# A minibinder on the surface of TsaE

The binder covered a mostly helical surface of TsaE, a tRNA threonylcarbamoyladenosine biosynthesis protein from Flavobacteriales. Aliphatic side chains and exposed backbone ran across the middle of this surface, with an aromatic loop on one side and charged residues around the rim.

Target sequence: MKFYARNEKDLINISSDFLELMKEYKCFAFNGEMGVGKTTFISYLVKAMGIVDQVSSPTYGYVNEYESPFFGTVYHFDLYRIEDESEAYDIGIEEYIYRDNVVFIEWAEKIENLLPEDCVWINITKDDLGGRTIETEI

Starting binder, 78 residues: NPETEEERERRERMKEKMRKELTKAAEELGVPPSPRLELAISRYAAVALQLSPNGEDEEEIKRIVLKLFVKEVKLKQQ

Structure prediction before any mutation:
């Protein structure tokens, strides 16, 4: 699948297409350069799932927890500050990514060996016009 | 700037209108009332306000949010 976003309205519409994927796939890894819009797109995915606020306080500074009325508990990991897979393993990240909950992971390349085989990779790139291409192999 | 009474009243009117539209959509889809449905309606009405905090593009935003809500309701029914 391949989408082009010029603005926030495009992002929320693209997010609606991802809701169908979230019925079948649970782990979503986001690839792209810093500042390309990974966190911004995840914020629109979260809105599309009917989430307005965090439901509980995060246990650690690299994970946010949300409650969706239809998808249940949703996790967002930002692994920017994680040094290696050993650190991710020690914090129990596998408890989250092998559940039946939707998980969004930024900087997931740091834990490639811990990811499920059916993890969906989402690539975000920026063009010369300030638009974004959002792409996945599914 | 402090929110005026008129701004507060506008937001409450938009939220209430959105709740009514979401409720009607759920009824048309045959979804029985439940605490989960009430939570979903409340949450999607709040999403509409977040996407149009000053009333910008209000009717388009309501239409988008209604489509999102309907899609999630249908996904849950499957």

Helix 2 of the binder lay along target Lys47 to Val52 and reached the loop carrying Pro69, Phe70 and Phe71. Helix 3 crossed target Ile12, Ser16 and Leu19 on its way to the same loop. All structures and binding outcomes here were predicted by a model, not measured. Each mutation was made in the best binder so far, called the reference.

## 1. Q78W

When it came to Q78W, predicted binding got far worse. Gln78, the binder's last residue, had hydrogen-bonded to target Lys23, and with tryptophan there the binder could not be placed reliably. An indole cannot accept that bond as an amide does, although this alone hardly explains so large a drop. The starting design remained the reference.

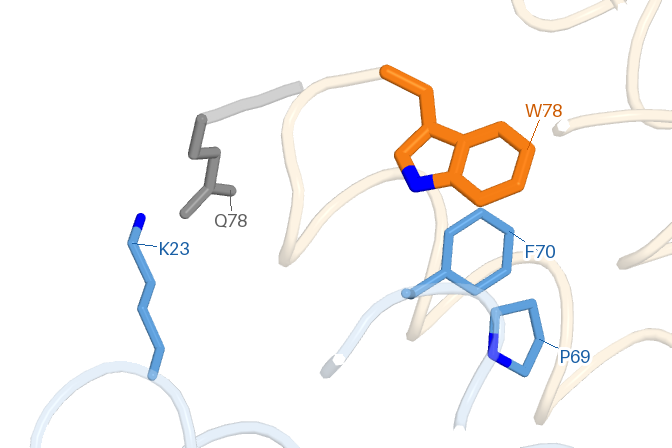
Q78W laid onto the earlier pose, with the old side chain gray, the new one orange, and target Lys23, Pro69 and Phe70 blue. In every panel, a dashed line is a polar contact in that particular model; the description keeps to bonds found in a majority of the models.

## 2. L68W

When L68W was introduced into the reference, predicted binding improved. Leu68 on binder helix 3 had rested against target Ile12, Ser16 and Ala48. Tryptophan kept these, reached Leu19 and Lys47, and hydrogen-bonded to Ser16, so the broad ring probably covered this partly polar patch more fully. Binder Gln50 also met target Lys47, while binder Lys71 lost its bond to the Ser16 backbone. L68W was carried forward.

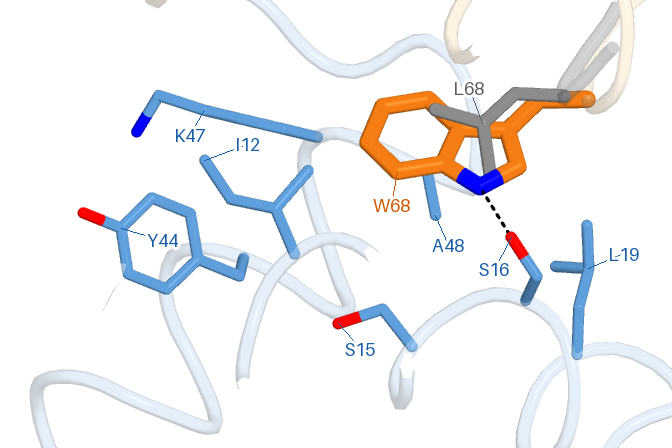
L68W among target Ile12, Ser16, Leu19, Lys47 and Ala48.

## 3. W68F

The W68F variant, set against the reference, was predicted to be a far weaker binder. The contacts of Trp68 with both target helices gave way to an uncertain pose. Phenylalanine is smaller and lacks the indole NH, but so is the better tolerated leucine, which suggests that shape mattered too. Trp68 stayed.

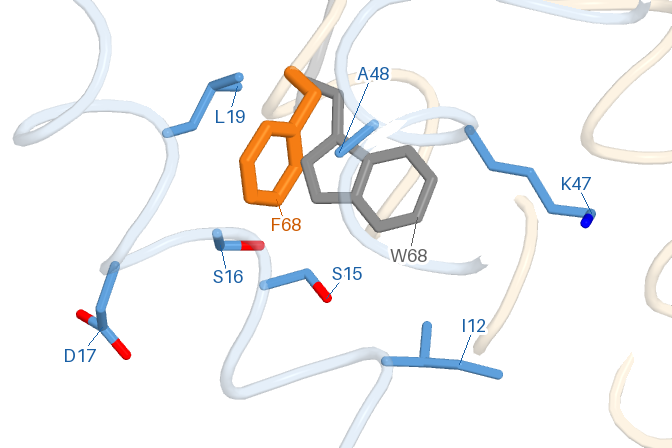
W68F laid onto the earlier pose, near target Ile12, Ser16, Leu19 and Ala48.

## 4. K76F

With K76F, predicted binding got far better. Lys76, near the end of binder helix 3, had touched target Phe70 and hydrogen-bonded to its backbone. Phenylalanine gave up the bond and settled against Lys23, Phe70 and Phe71. The gain may have come from nonpolar packing, from removing a positive charge near target Lys23, or both.

On binder helix 2, Arg36 traded a bond to the target Pro69 backbone for packing against Pro69 and Phe70, and Leu39 reached Pro69. Binder Tyr44 and Gln50 let go of target Phe70 and Lys47, respectively. This variant became the reference.

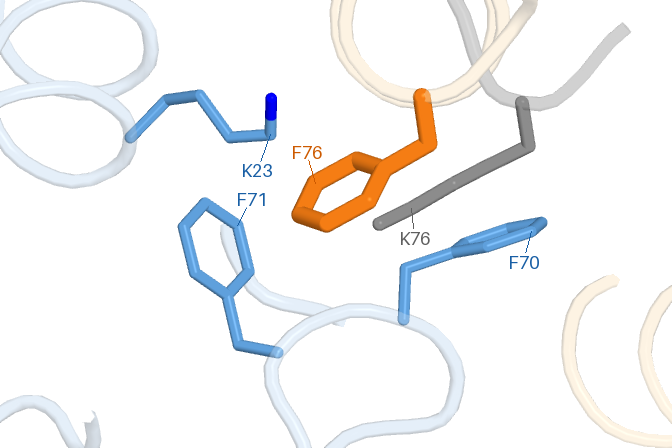
K76F beside target Lys23, Phe70 and Phe71.

## 5. L39A

When L39A was introduced, predicted binding was greatly weakened. Leu39 on binder helix 2 had leaned on target Pro69, and the alanine variant had no dependable pose. That contact seems too modest to explain the loss, so the leucine may also have supported the binder's own fold. It was retained.

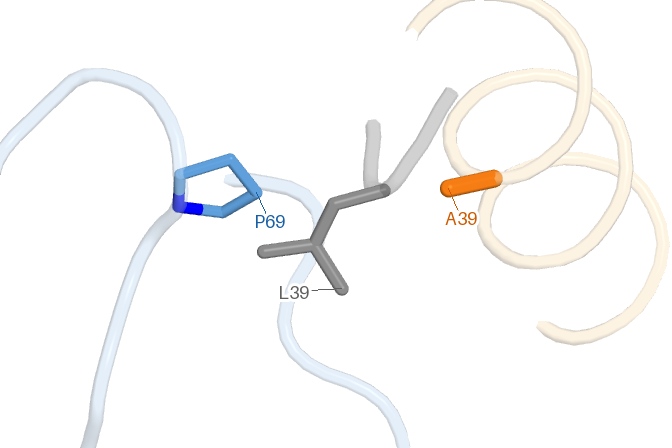
L39A with target Pro69.

## 6. E72T

The E72T variant, set against the reference, was a stronger binder in the prediction. Glu72 on binder helix 3 had lain against target Met49, Phe70 and Phe71, and threonine kept the aromatic contacts. A small neutral residue probably cost less to bury there than a carboxylate. Binder Val47, Lys67 and Trp68 picked up target Val52, Ser16 and Ser15, respectively, while binder Leu39 left Pro69. E72T joined L68W/K76F in the reference.

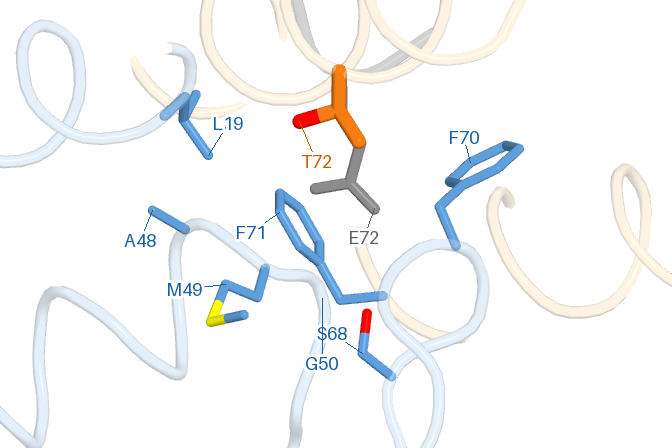
E72T near target Leu19, Met49, Phe70 and Phe71.

## 7. R36Q

As for R36Q, predicted binding stayed about where it was. Arg36 on binder helix 2 had stretched across target Pro69 and Phe70. Glutamine still touched Phe70 and hydrogen-bonded to the Pro69 backbone, while binder Thr72 lost target Phe71. The exchange looked roughly even, and the reference kept arginine.

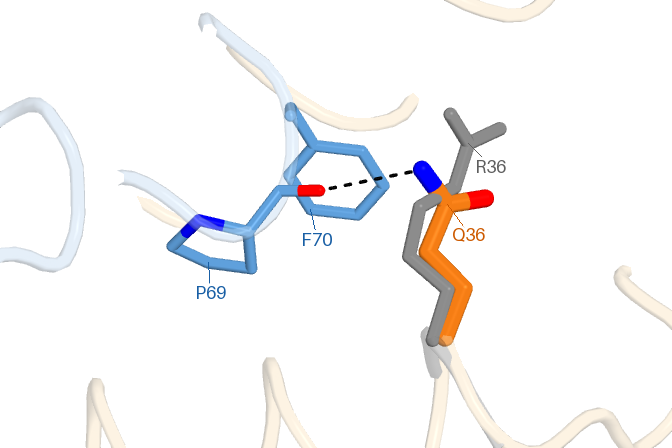
R36Q beside target Pro69 and Phe70.

## 8. I64A

Introducing I64A left predicted binding essentially unchanged. Ile64 on binder helix 3 had sat against target Ile12, which alanine only grazed. Binder Trp68 moved its hydrogen bond from target Ser16 to the Ile12 backbone, and binder Lys67 lost Ser16. Bulk at position 64 seemed dispensable, but the mutation was not adopted.

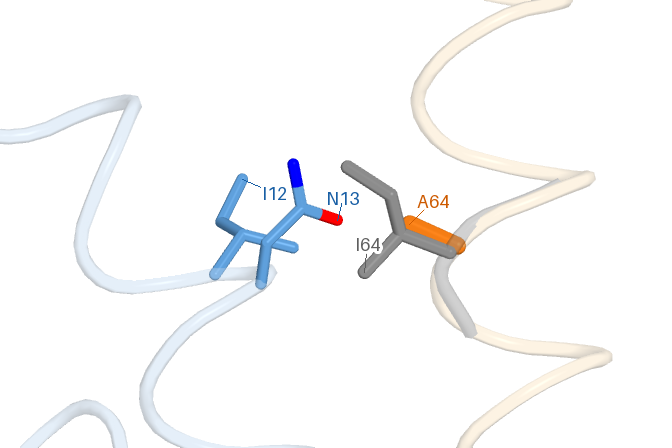
I64A with target Ile12 and Asn13.

## 9. L51P

The L51P variant was predicted to be a weaker binder than the reference. Leu51 on binder helix 2 had contacted the target's Tyr44 and Lys47, whereas proline made no lasting contact. Having no backbone NH, it may also have distorted the helix.

The effects spread: binder Asp57 lost its salt bridge to target Lys9, and binder Lys67 and Thr72 lost Ser16 and Phe71. New contacts from binder Leu39 to target Pro69, and from the binder's Leu75 backbone to target Lys23, apparently did not compensate. Leu51 stayed.

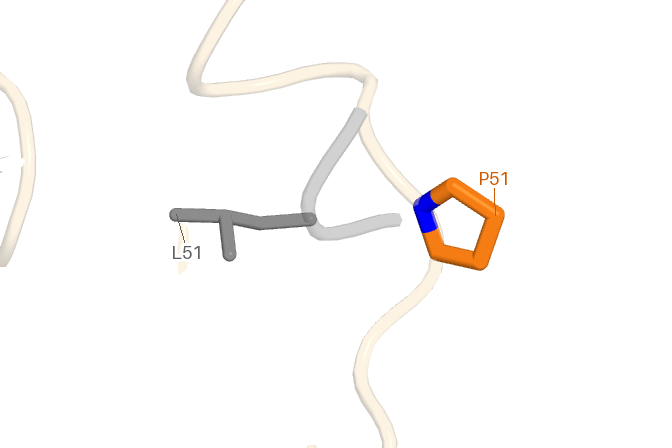
L51P, with the old binder laid onto the new pose.

## 10. F76A

Now, when it came to F76A, predicted binding held about level. Alanine kept target Phe70 but lost the ring's contacts with Lys23 and Phe71, and binder Val47 and Gln50 stopped packing against target Val52. The earlier gain at position 76 may therefore have owed more to removing lysine than to adding a ring, though E72T had since altered the neighborhood. Phe76 remained in the reference.

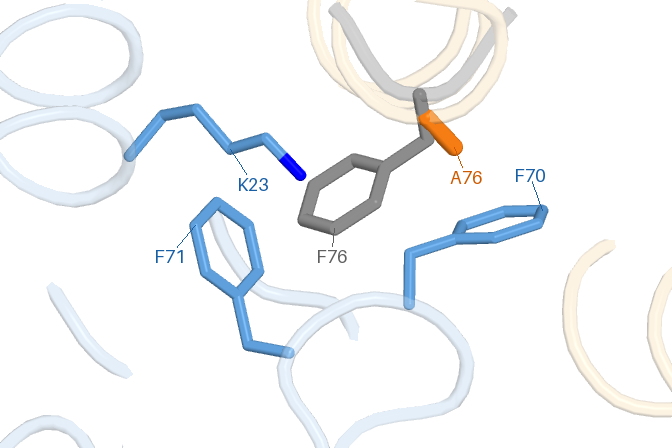
F76A beside target Lys23, Phe70 and Phe71.

## 11. R36S

When R36S went into the reference, predicted binding was essentially unaffected. Serine had no stable contact where arginine had covered target Pro69 and Phe70. Binder Tyr44 and Phe69 now reached Phe70, and binder Ala46 met target Val52, perhaps making up the difference. The mutation was not kept.

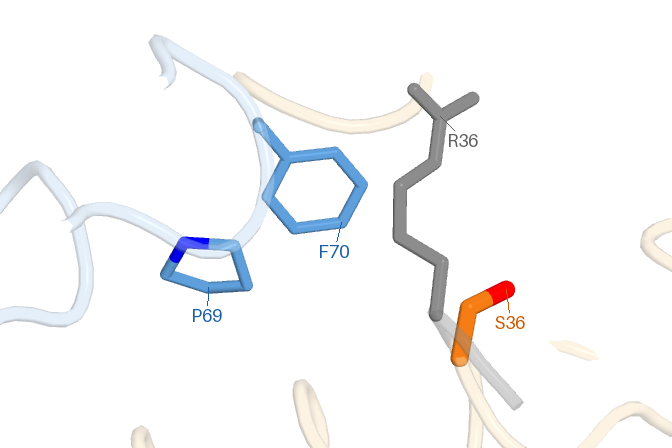
R36S with target Pro69 and Phe70.

## 12. Y44W

Against the reference, the Y44W variant was modelled as an equivalent binder. The binder's Tyr44, on helix 2, had lain along target Ala48, Met49 and Gly50, hydrogen-bonding to the backbones of Ala48 and Gly50. Tryptophan lost the Gly50 bond but extended to Pro69 and Phe70, while binder Val47 lost target Val52. Wider coverage may have offset the missing hydroxyl. Tyrosine was retained.

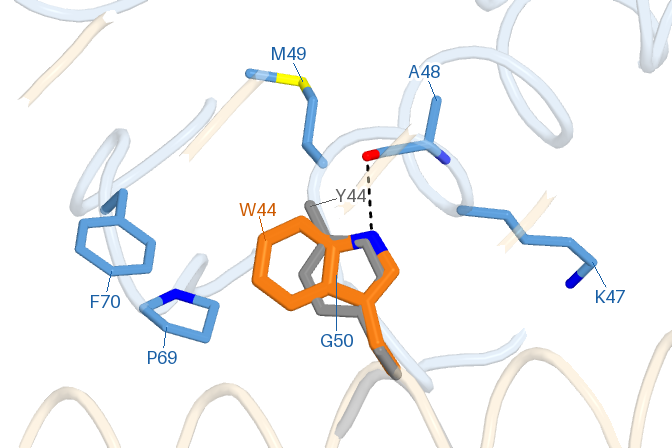
Y44W among target Ala48, Met49, Gly50, Pro69 and Phe70.

## 13. K71E

With K71E, predicted binding stayed much as it was. Lys71 on binder helix 3 had bonded to the backbone of target Ser16 and rested on Leu19, and glutamate only brushed them. Tolerance of a charge reversal suggested that those contacts contributed little. The reference did not change.

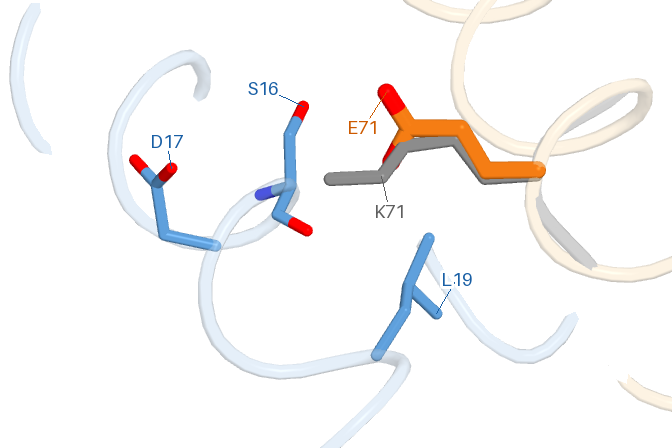
K71E near target Ser16, Asp17 and Leu19.

## 14. L51I

Putting L51I into the reference left computed binding about the same. Isoleucine held target Lys47 but not target Tyr44. Elsewhere, binder Ile64 gained target Asn13, and binder Gln50 lost its packing against Val52. The Tyr44 contact thus seemed expendable, consistent with proline having harmed the helix itself. Leucine stayed.

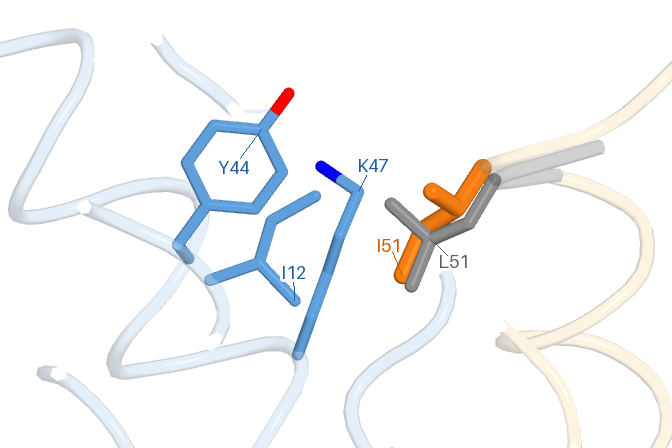
L51I with target Ile12, Tyr44 and Lys47.

## 15. I64M

The I64M variant was predicted to bind about as well as the reference. Methionine took over isoleucine's contact with target Ile12, and binder Trp68 again switched its hydrogen bond from Ser16 to the Ile12 backbone. The binder's Leu75 backbone bonded to target Lys23, while binder Val47 and Thr72 lost Val52 and Phe71. Position 64 seemed to accept nonpolar side chains of varied shape, and isoleucine was left in place.

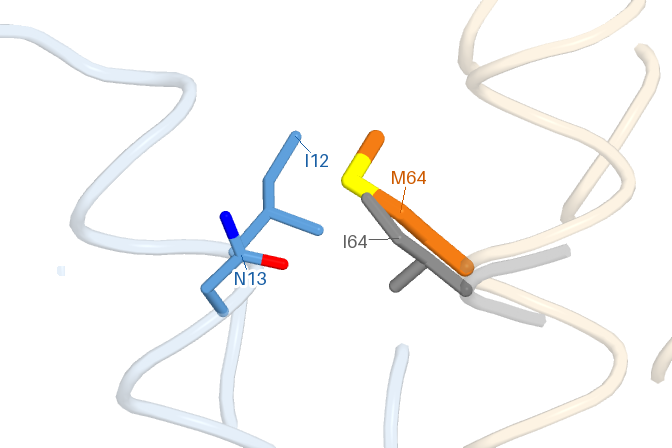
I64M beside target Ile12 and Asn13.

## 16. K67R

In the case of K67R, predicted binding hardly moved. Lys67 on binder helix 3 had touched target Ser16, whereas arginine only skimmed Asn13 and Ser16. Binder Gln50 gained a hydrogen bond to target Lys47, and binder Val47 lost Val52. Either cation apparently served at this edge, and lysine stayed.

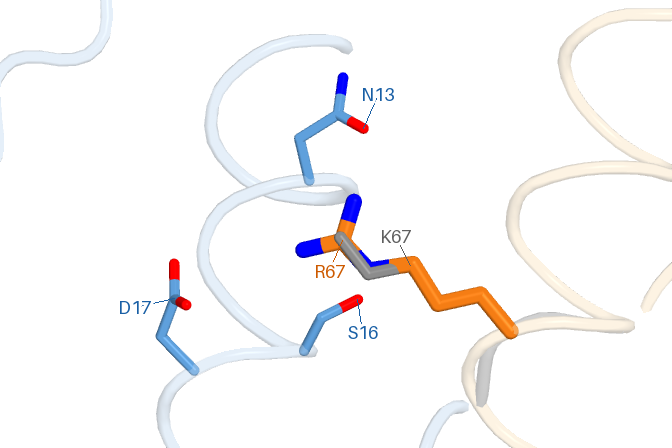
K67R near target Asn13, Ser16 and Asp17.

## 17. E60H

When E60H was introduced, predicted binding was left essentially unchanged. Glu60 on binder helix 3 had formed a salt bridge with target Lys9, which histidine exchanged for a glancing contact with Asn13. Exposed ion pairs often add little because water competes for both charges, and that may have applied here. The mutation was not carried forward.

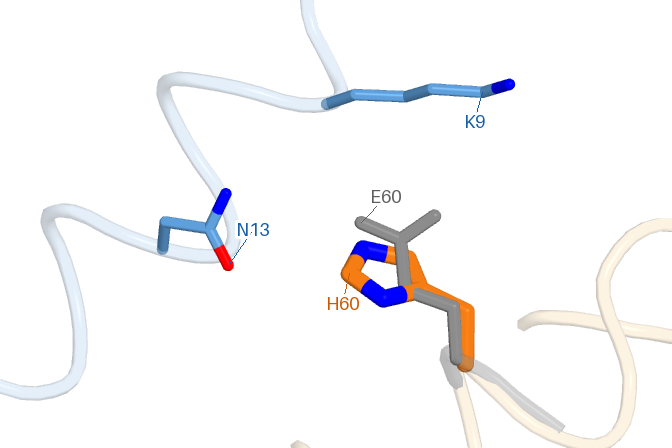
E60H with target Lys9 and Asn13.

## 18. Q50M

The Q50M variant, set against the reference, was an equivalent binder in the model. Gln50 on binder helix 2 had lain against target Val52 and hydrogen-bonded to its backbone. Methionine kept only the packing, and binder Ala46 replaced Val47 against Val52. Nonpolar contact may have balanced the lost bond. Glutamine was retained.

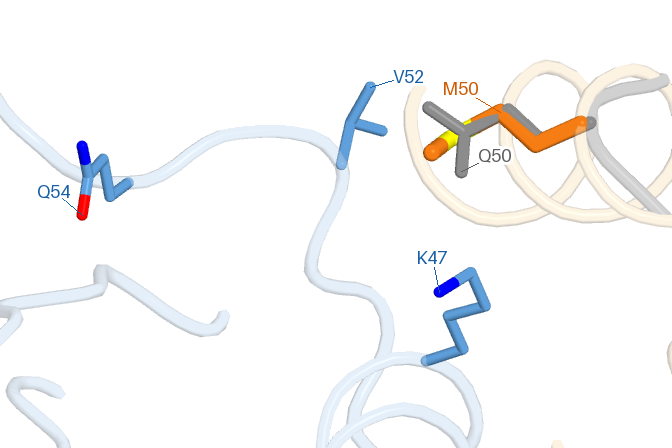
Q50M among target Lys47, Val52 and Gln54.

## 19. E60Q

For E60Q, predicted binding stayed about where it was. Glutamine, close to glutamate in shape but neutral, lost the salt bridge to target Lys9 and scarcely reached Asn13. As with histidine, the charge appeared unnecessary, perhaps because binder Asp57 still paired with Lys9. The reference stood.

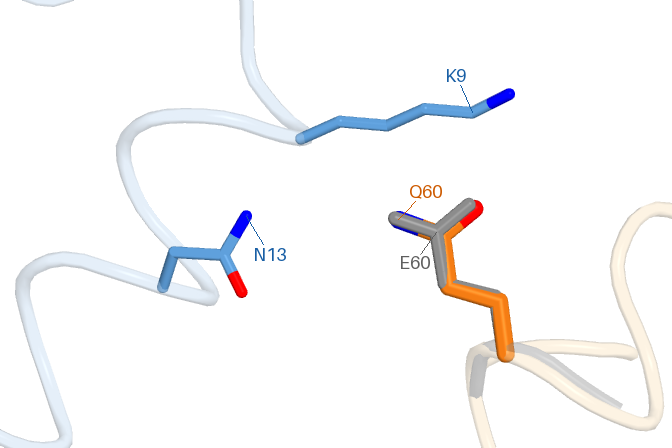
E60Q beside target Lys9 and Asn13.

## The best design and what the target wants

The best design carried L68W/E72T/K76F. It was predicted to bind far better than the start, with a confidently modelled interface.

Final sequence: NPETEEERERRERMKEKMRKELTKAAEELGVPPSPRLELAISRYAAVALQLSPNGEDEEEIKRIVLKWFVKTVKLFQQ

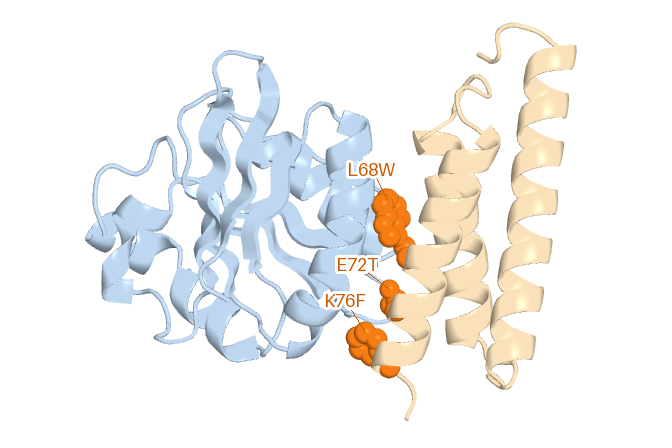
The whole final complex, with the target pale blue, the binder pale orange and the side chains that differ from the start as orange spheres.

The predictions favored tryptophan at binder position 68, spanning target Ile12, Ser16, Leu19, Lys47 and Ala48. Against target Phe70 and Phe71 they favored uncharged side chains: threonine at 72, and phenylalanine or alanine at 76. Along binder helix 2, either tyrosine or tryptophan at 44 covered target Ala48 to Gly50, leucine or isoleucine suited 51, and leucine was preferred at 39, possibly for the binder's own fold. Binder positions 36, 50, 60, 64, 67 and 71 tolerated the replacements tried.

The predictions argued against glutamate at 72 and lysine at 76, beside the target's aromatic loop. They also disfavored proline at 51 and, most strongly, phenylalanine at 68, alanine at 39 and tryptophan in place of the terminal Gln78.